The target is holo-[acyl-carrier-protein] synthase from Alphaproteobacteria.

Target sequence: MILGIGTDICDIRRIEESIEKHGERFLDKIYTPRERNYCDPKSGPATYYAKRWAAKEAVAKALAGARTKSLSWQDVEVSNDPSGRPSIVLHRGALKRMNSIMPSGFSGNIHLSLTDDYPYAQAFAVFEAVKLHSP

Starting antibody Fv, with heavy (H:) and light (L:) chains each numbered sequentially: VH: QVQLKESGPGLVQPSQTLSLTCTVSGFSSPGGSVNWVRQATGRGLEWMGGVYGDGDASYNSALKSRLTITRDTSKSQVFLKMHSLQSEDTATYYCARPMIALYPDEERKYAWGQGTTVTVSS VL: DIQMTQSPASLSASLGETVTIECRASEDIQGMLAWYQQKPGKSPQLLIYNAQYLITGVPSRFSGSGSGTQYSLKINSLQSEDVASYFCQHTISDIRTFGGGTKLELK

Co-folded model of the target and the binder:
Amino acid sequence: MILGIGTDICDIRRIEESIEKHGERFLDKIYTPRERNYCDPKSGPATYYAKRWAAKEAVAKALAGARTKSLSWQDVEVSNDPSGRPSIVLHRGALKRMNSIMPSGFSGNIHLSLTDDYPYAQAFAVFEAVKLHSP
Amino acid sequence: QVQLKESGPGLVQPSQTLSLTCTVSGFSSPGGSVNWVRQATGRGLEWMGGVYGDGDASYNSALKSRLTITRDTSKSQVFLKMHSLQSEDTATYYCARPMIALYPDEERKYAWGQGTTVTVSS
Amino acid sequence: DIQMTQSPASLSASLGETVTIECRASEDIQGMLAWYQQKPGKSPQLLIYNAQYLITGVPSRFSGSGSGTQYSLKINSLQSEDVASYFCQHTISDIRTFGGGTKLELK
Repeated sequence: MILGIGTDICDIRRIEESIEKHGERFLDKIYTPRERNYCDPKSGPATYYAKRWAAKEAVAKALAGARTKSLSWQDVEVSNDPSGRPSIVLHRGALKRMNSIMPSGFSGNIHLSLTDDYPYAQAFAVFEAVKLHSP
Repeated sequence: QVQLKESGPGLVQPSQTLSLTCTVSGFSSPGGSVNWVRQATGRGLEWMGGVYGDGDASYNSALKSRLTITRDTSKSQVFLKMHSLQSEDTATYYCARPMIALYPDEERKYAWGQGTTVTVSS
Repeated sequence: DIQMTQSPASLSASLGETVTIECRASEDIQGMLAWYQQKPGKSPQLLIYNAQYLITGVPSRFSGSGSGTQYSLKINSLQSEDVASYFCQHTISDIRTFGGGTKLELK
């Protein structure tokens, strides 16, 4: 069953400006090492960083609503499966948030879709409760 | 394209303060950090510290008590000041600009200076 | 601070051989590792970032691998211009310590 949805649009030019202004420190505060390892070798890394910014925002909206940003940026991590499809890994406070709203006997799953059309990057997140298989 | 050059005294007496300047020229991002690295003759590289574009700095824990790194963005200069020099501080001192994610390709915006040799004579 | 341990400290090899240099971190650095080459009398030059990605212009005979706390630099078909000292550096945090270095020489 679907428990929440979230979307966000990120202006890639703001990410470019943040990297120009703050250098690697901006990236070190917002993105995990896995995300940096994925984005850094890409042609036009700022686009990939912007999609992850939008993903983190979209997931925060799907879990807790749009008005509270109590989640740490690095607690919502974008990963890629072997096919290259984006997925979400939650850590620390973000994982605790998901579990706190999960119905008994269910586990959480977050579906993610990313797109861009310069200068914008967009993310959609669907938060789903999946019934646990009996042990 | 981006060039860094270290300048300062080549010879310093023990217990004195070292002052070095790194001058950045060519294409330069105002947000780009600058690091100081030293190398004693025949030894490895030692990361000393760095300063971000906003003037905030980080330091190697072993040097933190006597090391200060600052910058003057209006002159494209970064400064290293280190107190209480000893003979073990004899080294070649480099300033370096780390790779920035915007420029991972052949138009690298990372660079190392040529280094400046500092001798602490007894 | 994260400690970086390189091995071996020195290495002799013949032209055309494959060599491997190891780097171990005191804690998980999640692939945030750089490799540098320093030729005698010259400044260090970046070869590899994020454990495995070659800087443009670096010959493909160089490769990097590893994860967690264990990383390696491999040079296939050693050339005379590869005689240098090699250093790993973690980049996971603000304090970016180097390994002790490996001096590569020809036999």

All structures and outcomes here are computed predictions, and none has been checked by experiment.

## L:Thr91 to Ser

L:Thr91, in CDR-L3, has no lasting contact with the target. Does a Ser variant lose or gain affinity relative to the starting design?

Prediction: It gains affinity and becomes the baseline.

Serine makes no lasting contact either. A like-charge encounter between L:Asp94 and target Asp28 disappears, so the benefit may be indirect.

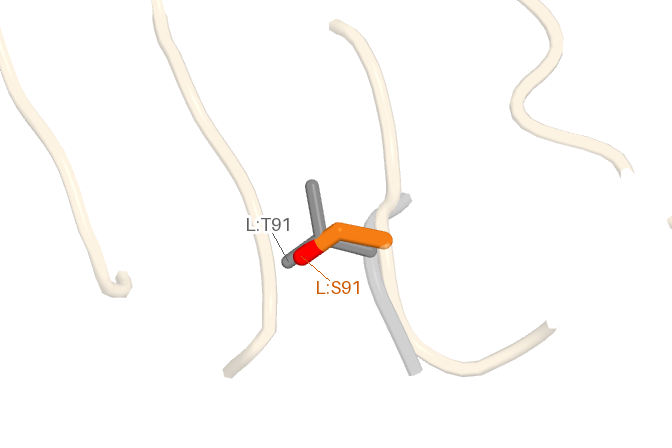
L:Thr91 to Ser, with the old side chain gray and the new one orange; target residues, blue in close-ups, are too distant to appear here. Here and below, any dashes link polar atoms that lie close in one sampled model; some don't hold up in repeat predictions, and the text doesn't count them.

## L:Asn50 to Tyr

In CDR-L2, L:Asn50 hydrogen-bonds to target Asn37 and Asp40. What does changing it to Tyr do to affinity?

Prediction: Lowers it sharply, so the baseline stays.

Tyrosine hydrogen-bonds to target Arg36 and Asp40, but L:Gln30, L:Met32 and L:Tyr49 all lose contacts. The bulky ring probably makes room at its neighbors' expense.

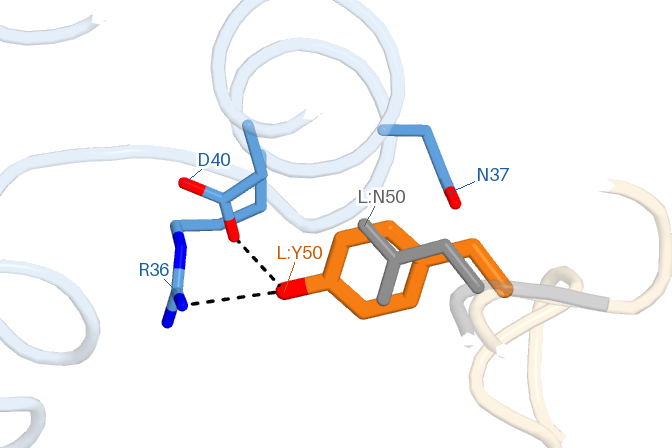
L:Asn50 to Tyr, beside target Arg36, Asn37 and Asp40.

## H:Asp54 to Glu, L:Tyr49 to Asp

H:Asp54 in CDR-H2 forms a salt bridge with target Arg25, while framework residue L:Tyr49 rests against target Asp40 and Pro41. Will the variant with Glu and Asp, respectively, bind worse?

Prediction: Yes, far worse. Neither change is kept.

No reliable binding arrangement emerges. Putting an acid beside target Asp40 could cause repulsion, though the longer Glu may also upset the salt bridge.

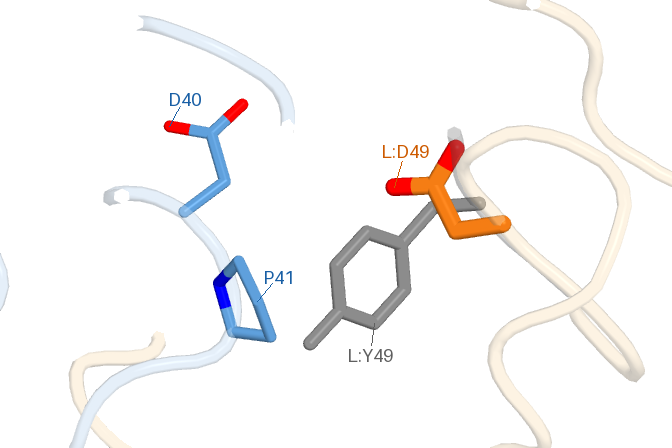
L:Tyr49 to Asp, overlaid on the earlier pose with target Asp40 and Pro41.

## L:Asn50 to Ser, L:Arg96 to Lys

L:Asn50 bonds to target Asn37 and Asp40, and L:Arg96 in CDR-L3 forms salt bridges with target Glu24 and Asp28. With Ser and Lys in their places, is binding tightened or loosened?

Prediction: Tightened, by the look of it. Both changes join the baseline.

Serine keeps the hydrogen bond to target Asn37, while lysine has no persistent partner. A smaller residue may suit L:50, but the contacts don't explain the gain, and either change could be responsible.

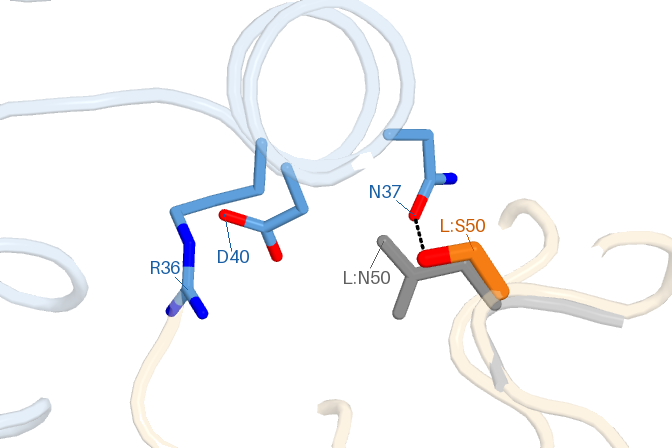
L:Asn50 to Ser, near target Arg36, Asn37 and Asp40.

## L:Tyr49 to Arg, L:Ser50 to Arg

L:Tyr49 lies against target Asp40 and Pro41, and L:Ser50 bonds to target Asn37. How does arginine at both positions affect affinity?

Prediction: Affinity decreases greatly, and the baseline stands.

Positive charge near target Asp40 sounds attractive, yet the binder cannot be placed with confidence. Two long side chains may overcrowd this patch.

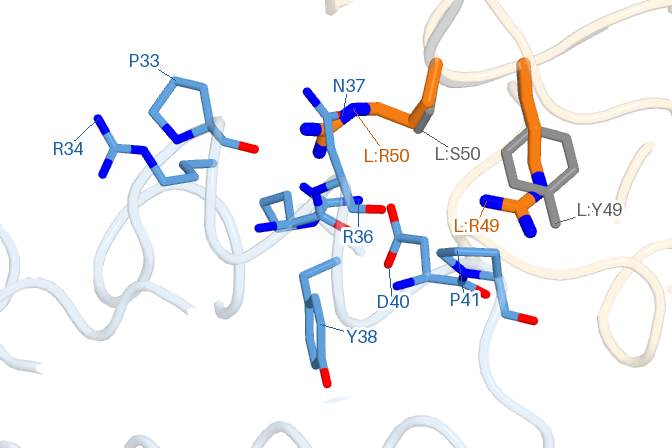
L:Tyr49 to Arg and L:Ser50 to Arg on the earlier pose, with target residues including Arg36, Asn37, Asp40 and Pro41.

## L:Gln30 to Ile, L:Ile92 to Leu

L:Gln30 (CDR-L1) and L:Ile92 (CDR-L3) both touch target Pro33, and the L:Gln30 backbone hydrogen-bonds to target Asn37. Does changing them to Ile and Leu hurt or help binding?

Prediction: Hurts, badly. Both are discarded.

The binder shifts. L:Ile30 now meets target Arg25, Phe26 and Lys29, L:Leu92 has no stable contact, and H:Asp56 and L:Tyr49 lose their packing. The fit around target Pro33 may depend on side-chain shape.

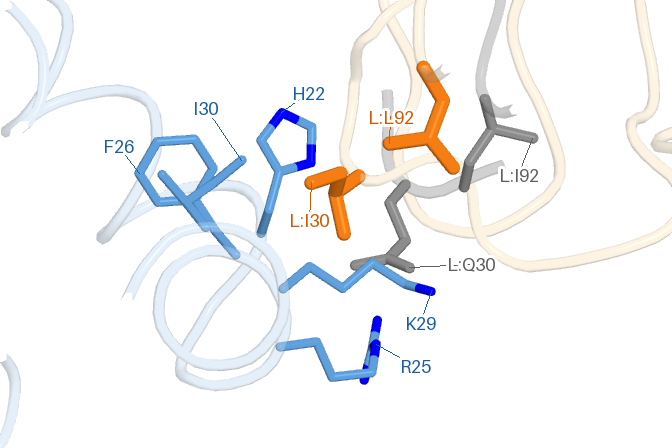
L:Gln30 to Ile and L:Ile92 to Leu, with the old binder overlaid on the new pose near target Arg25, Phe26 and Lys29.

## H:Pro30 to Gln, L:Met32 to Arg

H:Pro30 in CDR-H1 grazes target Glu20 and Lys21, and L:Met32 in CDR-L1 sits against target Pro33. Does the variant with Gln and Arg lose or gain affinity?

Prediction: It gains affinity, and both changes carry forward.

Arginine still touches target Pro33, adding a hydrogen bond to target Asn37 and a salt bridge to target Asp40. These plausibly outweigh the repulsion from lying against target Arg36. Glutamine finds no steady partner and H:Ser29 loses its bond to the target Glu20 backbone, but the two changes' contributions cannot be separated.

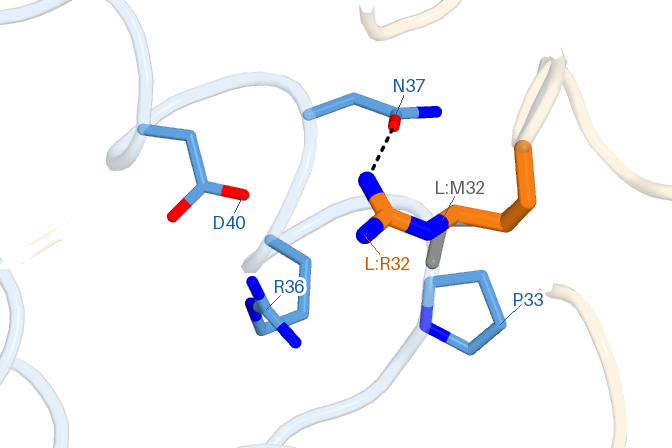
L:Met32 to Arg, among target Pro33, Arg36, Asn37 and Asp40.

## H:Gln30 to Pro, L:Ser50 to Asn

H:Gln30 has no regular contact, while L:Ser50 bonds to target Asn37. What does restoring the original Pro and Asn do to affinity?

Prediction: Lowers it, so Gln and Ser remain.

Asparagine hydrogen-bonds to target Asp40 instead, perhaps competing with L:Arg32. Proline again brushes target Glu20 and Lys21, and H:Gly31 gains a backbone bond to that lysine. Either reversal could account for the loss.

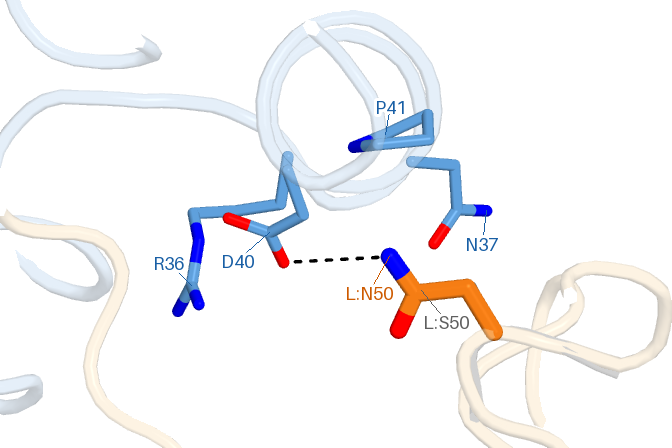
L:Ser50 to Asn, with target Arg36, Asn37, Asp40 and Pro41.

## H:Tyr52 to His

H:Tyr52 in CDR-H2 leans on target Arg25. Is the His variant going to bind worse?

Prediction: No, about equally. The baseline keeps Tyr.

Histidine preserves the packing and adds a hydrogen bond to target Arg25, which also gains a salt bridge from L:Asp94. Either flat ring seems to serve, and the extra bonds bring no clear benefit.

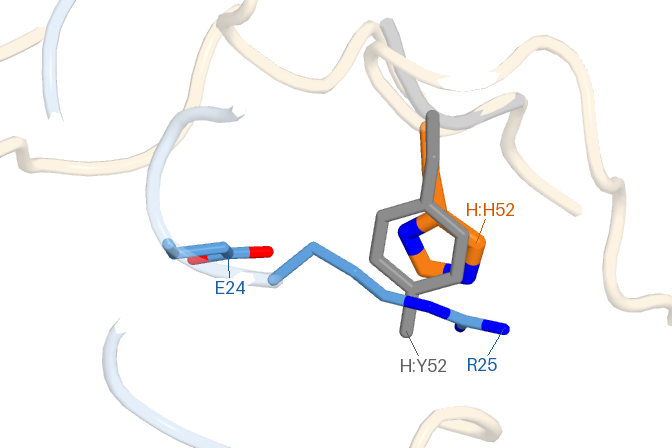
H:Tyr52 to His, next to target Glu24 and Arg25.

## H:Asp54 to Asn, H:Arg108 to Ser

H:Asp54 pairs with target Arg25, whereas H:Arg108 in CDR-H3 has no consistent target contact. With Asn and Ser there, is binding tightened or loosened?

Prediction: Loosened considerably, it seems. The baseline is unchanged.

Neither new residue holds on to the target, and the binder moves. Losing the salt bridge is a plausible cause, although H:Arg108 might also support its own loop.

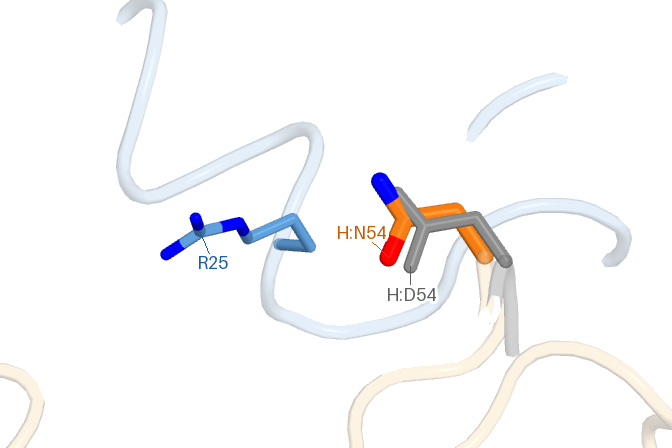
H:Asp54 to Asn, with target Arg25.

## H:Gly31 to Glu, H:Tyr52 to Asp

H:Gly31 in CDR-H1 hydrogen-bonds to target Gly23, backbone to backbone, and H:Tyr52 contacts target Arg25. What is the effect on affinity of introducing Glu and Asp?

Prediction: Affinity decreases steeply, and the variant is dropped.

The modelled pose is too uncertain to read. Possibly the added acids cannot make up for losing glycine's close approach and tyrosine's ring.

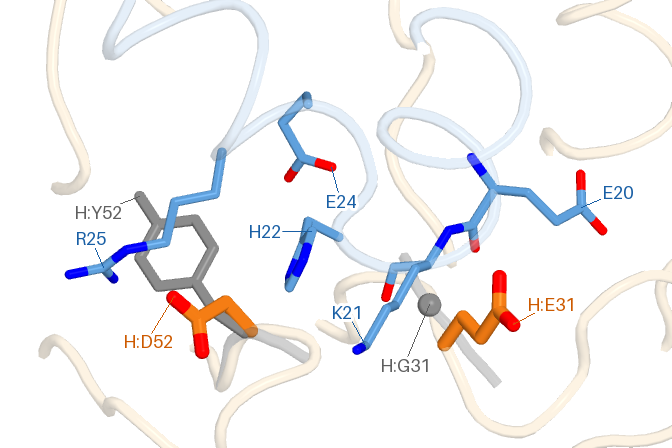
H:Gly31 to Glu and H:Tyr52 to Asp on the earlier pose, with target Glu20, Lys21, His22, Glu24 and Arg25.

## H:Gly31 to Lys

Here H:Gly31, the backbone partner of target Gly23, changes alone. Does Lys hurt or help binding?

Prediction: Hurts a great deal, so Gly stays.

Lysine only skims target Glu20 and Lys21. The backbone bond is gone, as is the bond from H:Ser33 to target Glu24. This loop likely needs glycine's small size or flexibility to sit close.

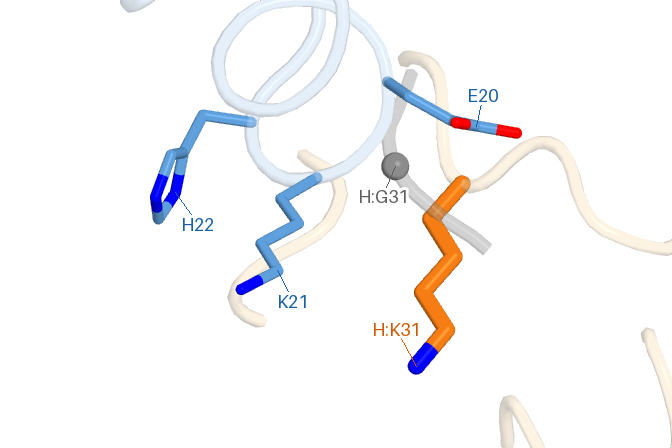
H:Gly31 to Lys, near target Glu20, Lys21 and His22.

## L:Tyr53 to Asp

L:Tyr53 in CDR-L2 rests on target Pro41. Does the Asp variant lose or gain affinity?

Prediction: It loses affinity heavily and is set aside.

No dependable pose is found. Aromatic rings pack well against proline, and a short, charged aspartate probably cannot replace that surface.

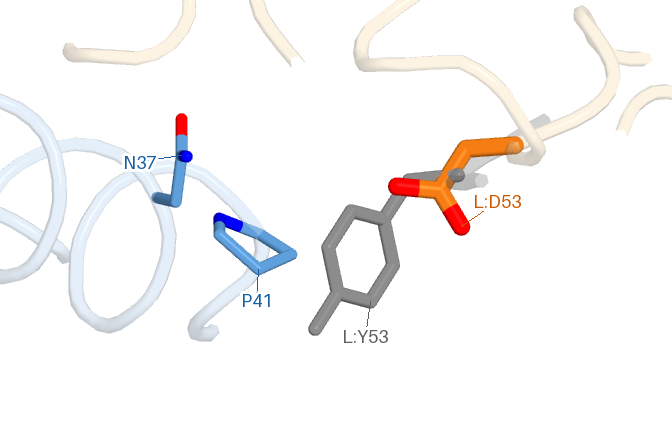
L:Tyr53 to Asp, with target Asn37 and Pro41.

## H:Tyr52 to Asn

H:Tyr52 lies against target Arg25. What does changing it to Asn do to affinity?

Prediction: Lowers it drastically. Tyr is retained.

The binder's placement becomes uncertain. Since histidine is tolerated and asparagine is not, a ring against the arginine appears to matter more than the ability to hydrogen-bond.

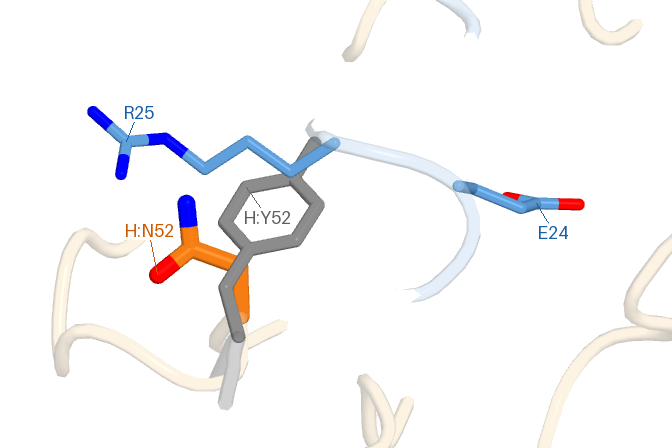
H:Tyr52 to Asn, beside target Glu24 and Arg25.

## L:Ser50 to Thr

L:Ser50 touches and hydrogen-bonds to target Asn37. Will the Thr variant bind worse?

Prediction: No, about equally. Ser stays in the baseline.

Threonine keeps the packing without the hydrogen bond, and H:Ser29 regains its bond to the target Glu20 backbone. Compact size may count for more here than any particular bond.

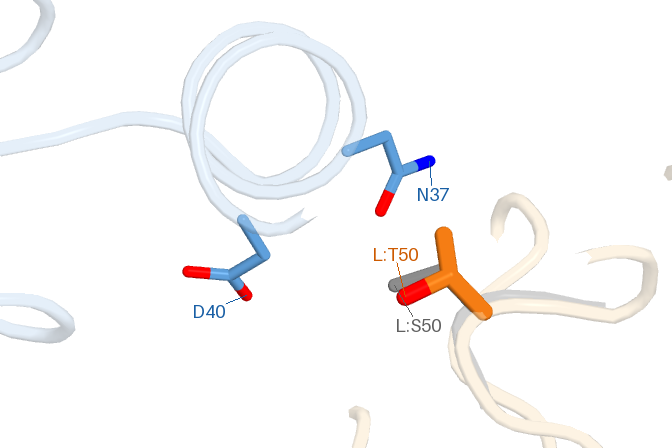
L:Ser50 to Thr, near target Asn37 and Asp40.

## H:Tyr52 to Arg, H:Arg108 to Val

H:Tyr52 contacts target Arg25, while H:Arg108 has no lasting partner on the target. With Arg and Val replacing them, is binding tightened or loosened?

Prediction: Much loosened, by the look of it. Neither change is adopted.

There is no trustworthy pose to inspect. Trading a ring for positive charge beside target Arg25 is probably unfavorable, though valine may contribute too.

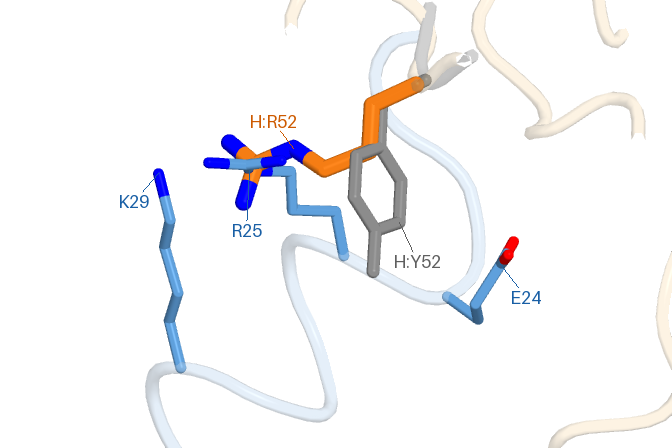
H:Tyr52 to Arg, overlaid on the earlier pose with target Glu24, Arg25 and Lys29.

## What the predictions favor

The best design combines L:Thr91 to Ser, L:Asn50 to Ser, L:Arg96 to Lys, H:Pro30 to Gln and L:Met32 to Arg. It is predicted to bind far better than the start, with a confidently modelled interface.

Final sequence: VH: QVQLKESGPGLVQPSQTLSLTCTVSGFSSQGGSVNWVRQATGRGLEWMGGVYGDGDASYNSALKSRLTITRDTSKSQVFLKMHSLQSEDTATYYCARPMIALYPDEERKYAWGQGTTVTVSS VL: DIQMTQSPASLSASLGETVTIECRASEDIQGRLAWYQQKPGKSPQLLIYSAQYLITGVPSRFSGSGSGTQYSLKINSLQSEDVASYFCQHSISDIKTFGGGTKLELK

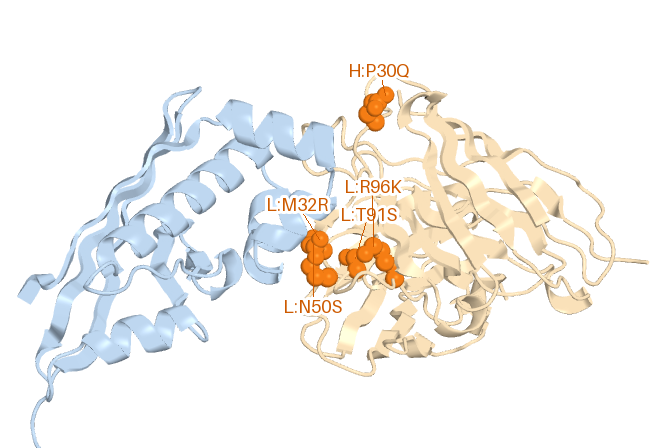
The final complex, with the target pale blue, the binder pale orange and the changed side chains as orange spheres.

Around target Gly23 to Arg25, the predictions favor glycine at H:31, an aromatic ring (Tyr or His) at H:52, and aspartates at H:54 and H:56 to pair with the arginine. H:Ser33 bonds to target Glu24, H:Leu102 covers target Glu16, Ile19 and Glu20, and H:Ala101 meets target Asp40, though these three and H:Asp56 are never varied.

Along target Pro33 to Pro41, they favor tyrosines at L:49 and L:53, a compact Ser or Thr at L:50, and arginine at L:32 reaching target Asp40, with L:Gln30 and L:Ile92 against target Pro33. Serine is preferred at L:91 despite making no steady contact. Several of these preferences rest on paired changes and are less certain.

The predictions argue against bulk at L:50, long side chains at H:31, and replacing interface rings with charged or small polar residues, even where the target offers an opposite charge nearby.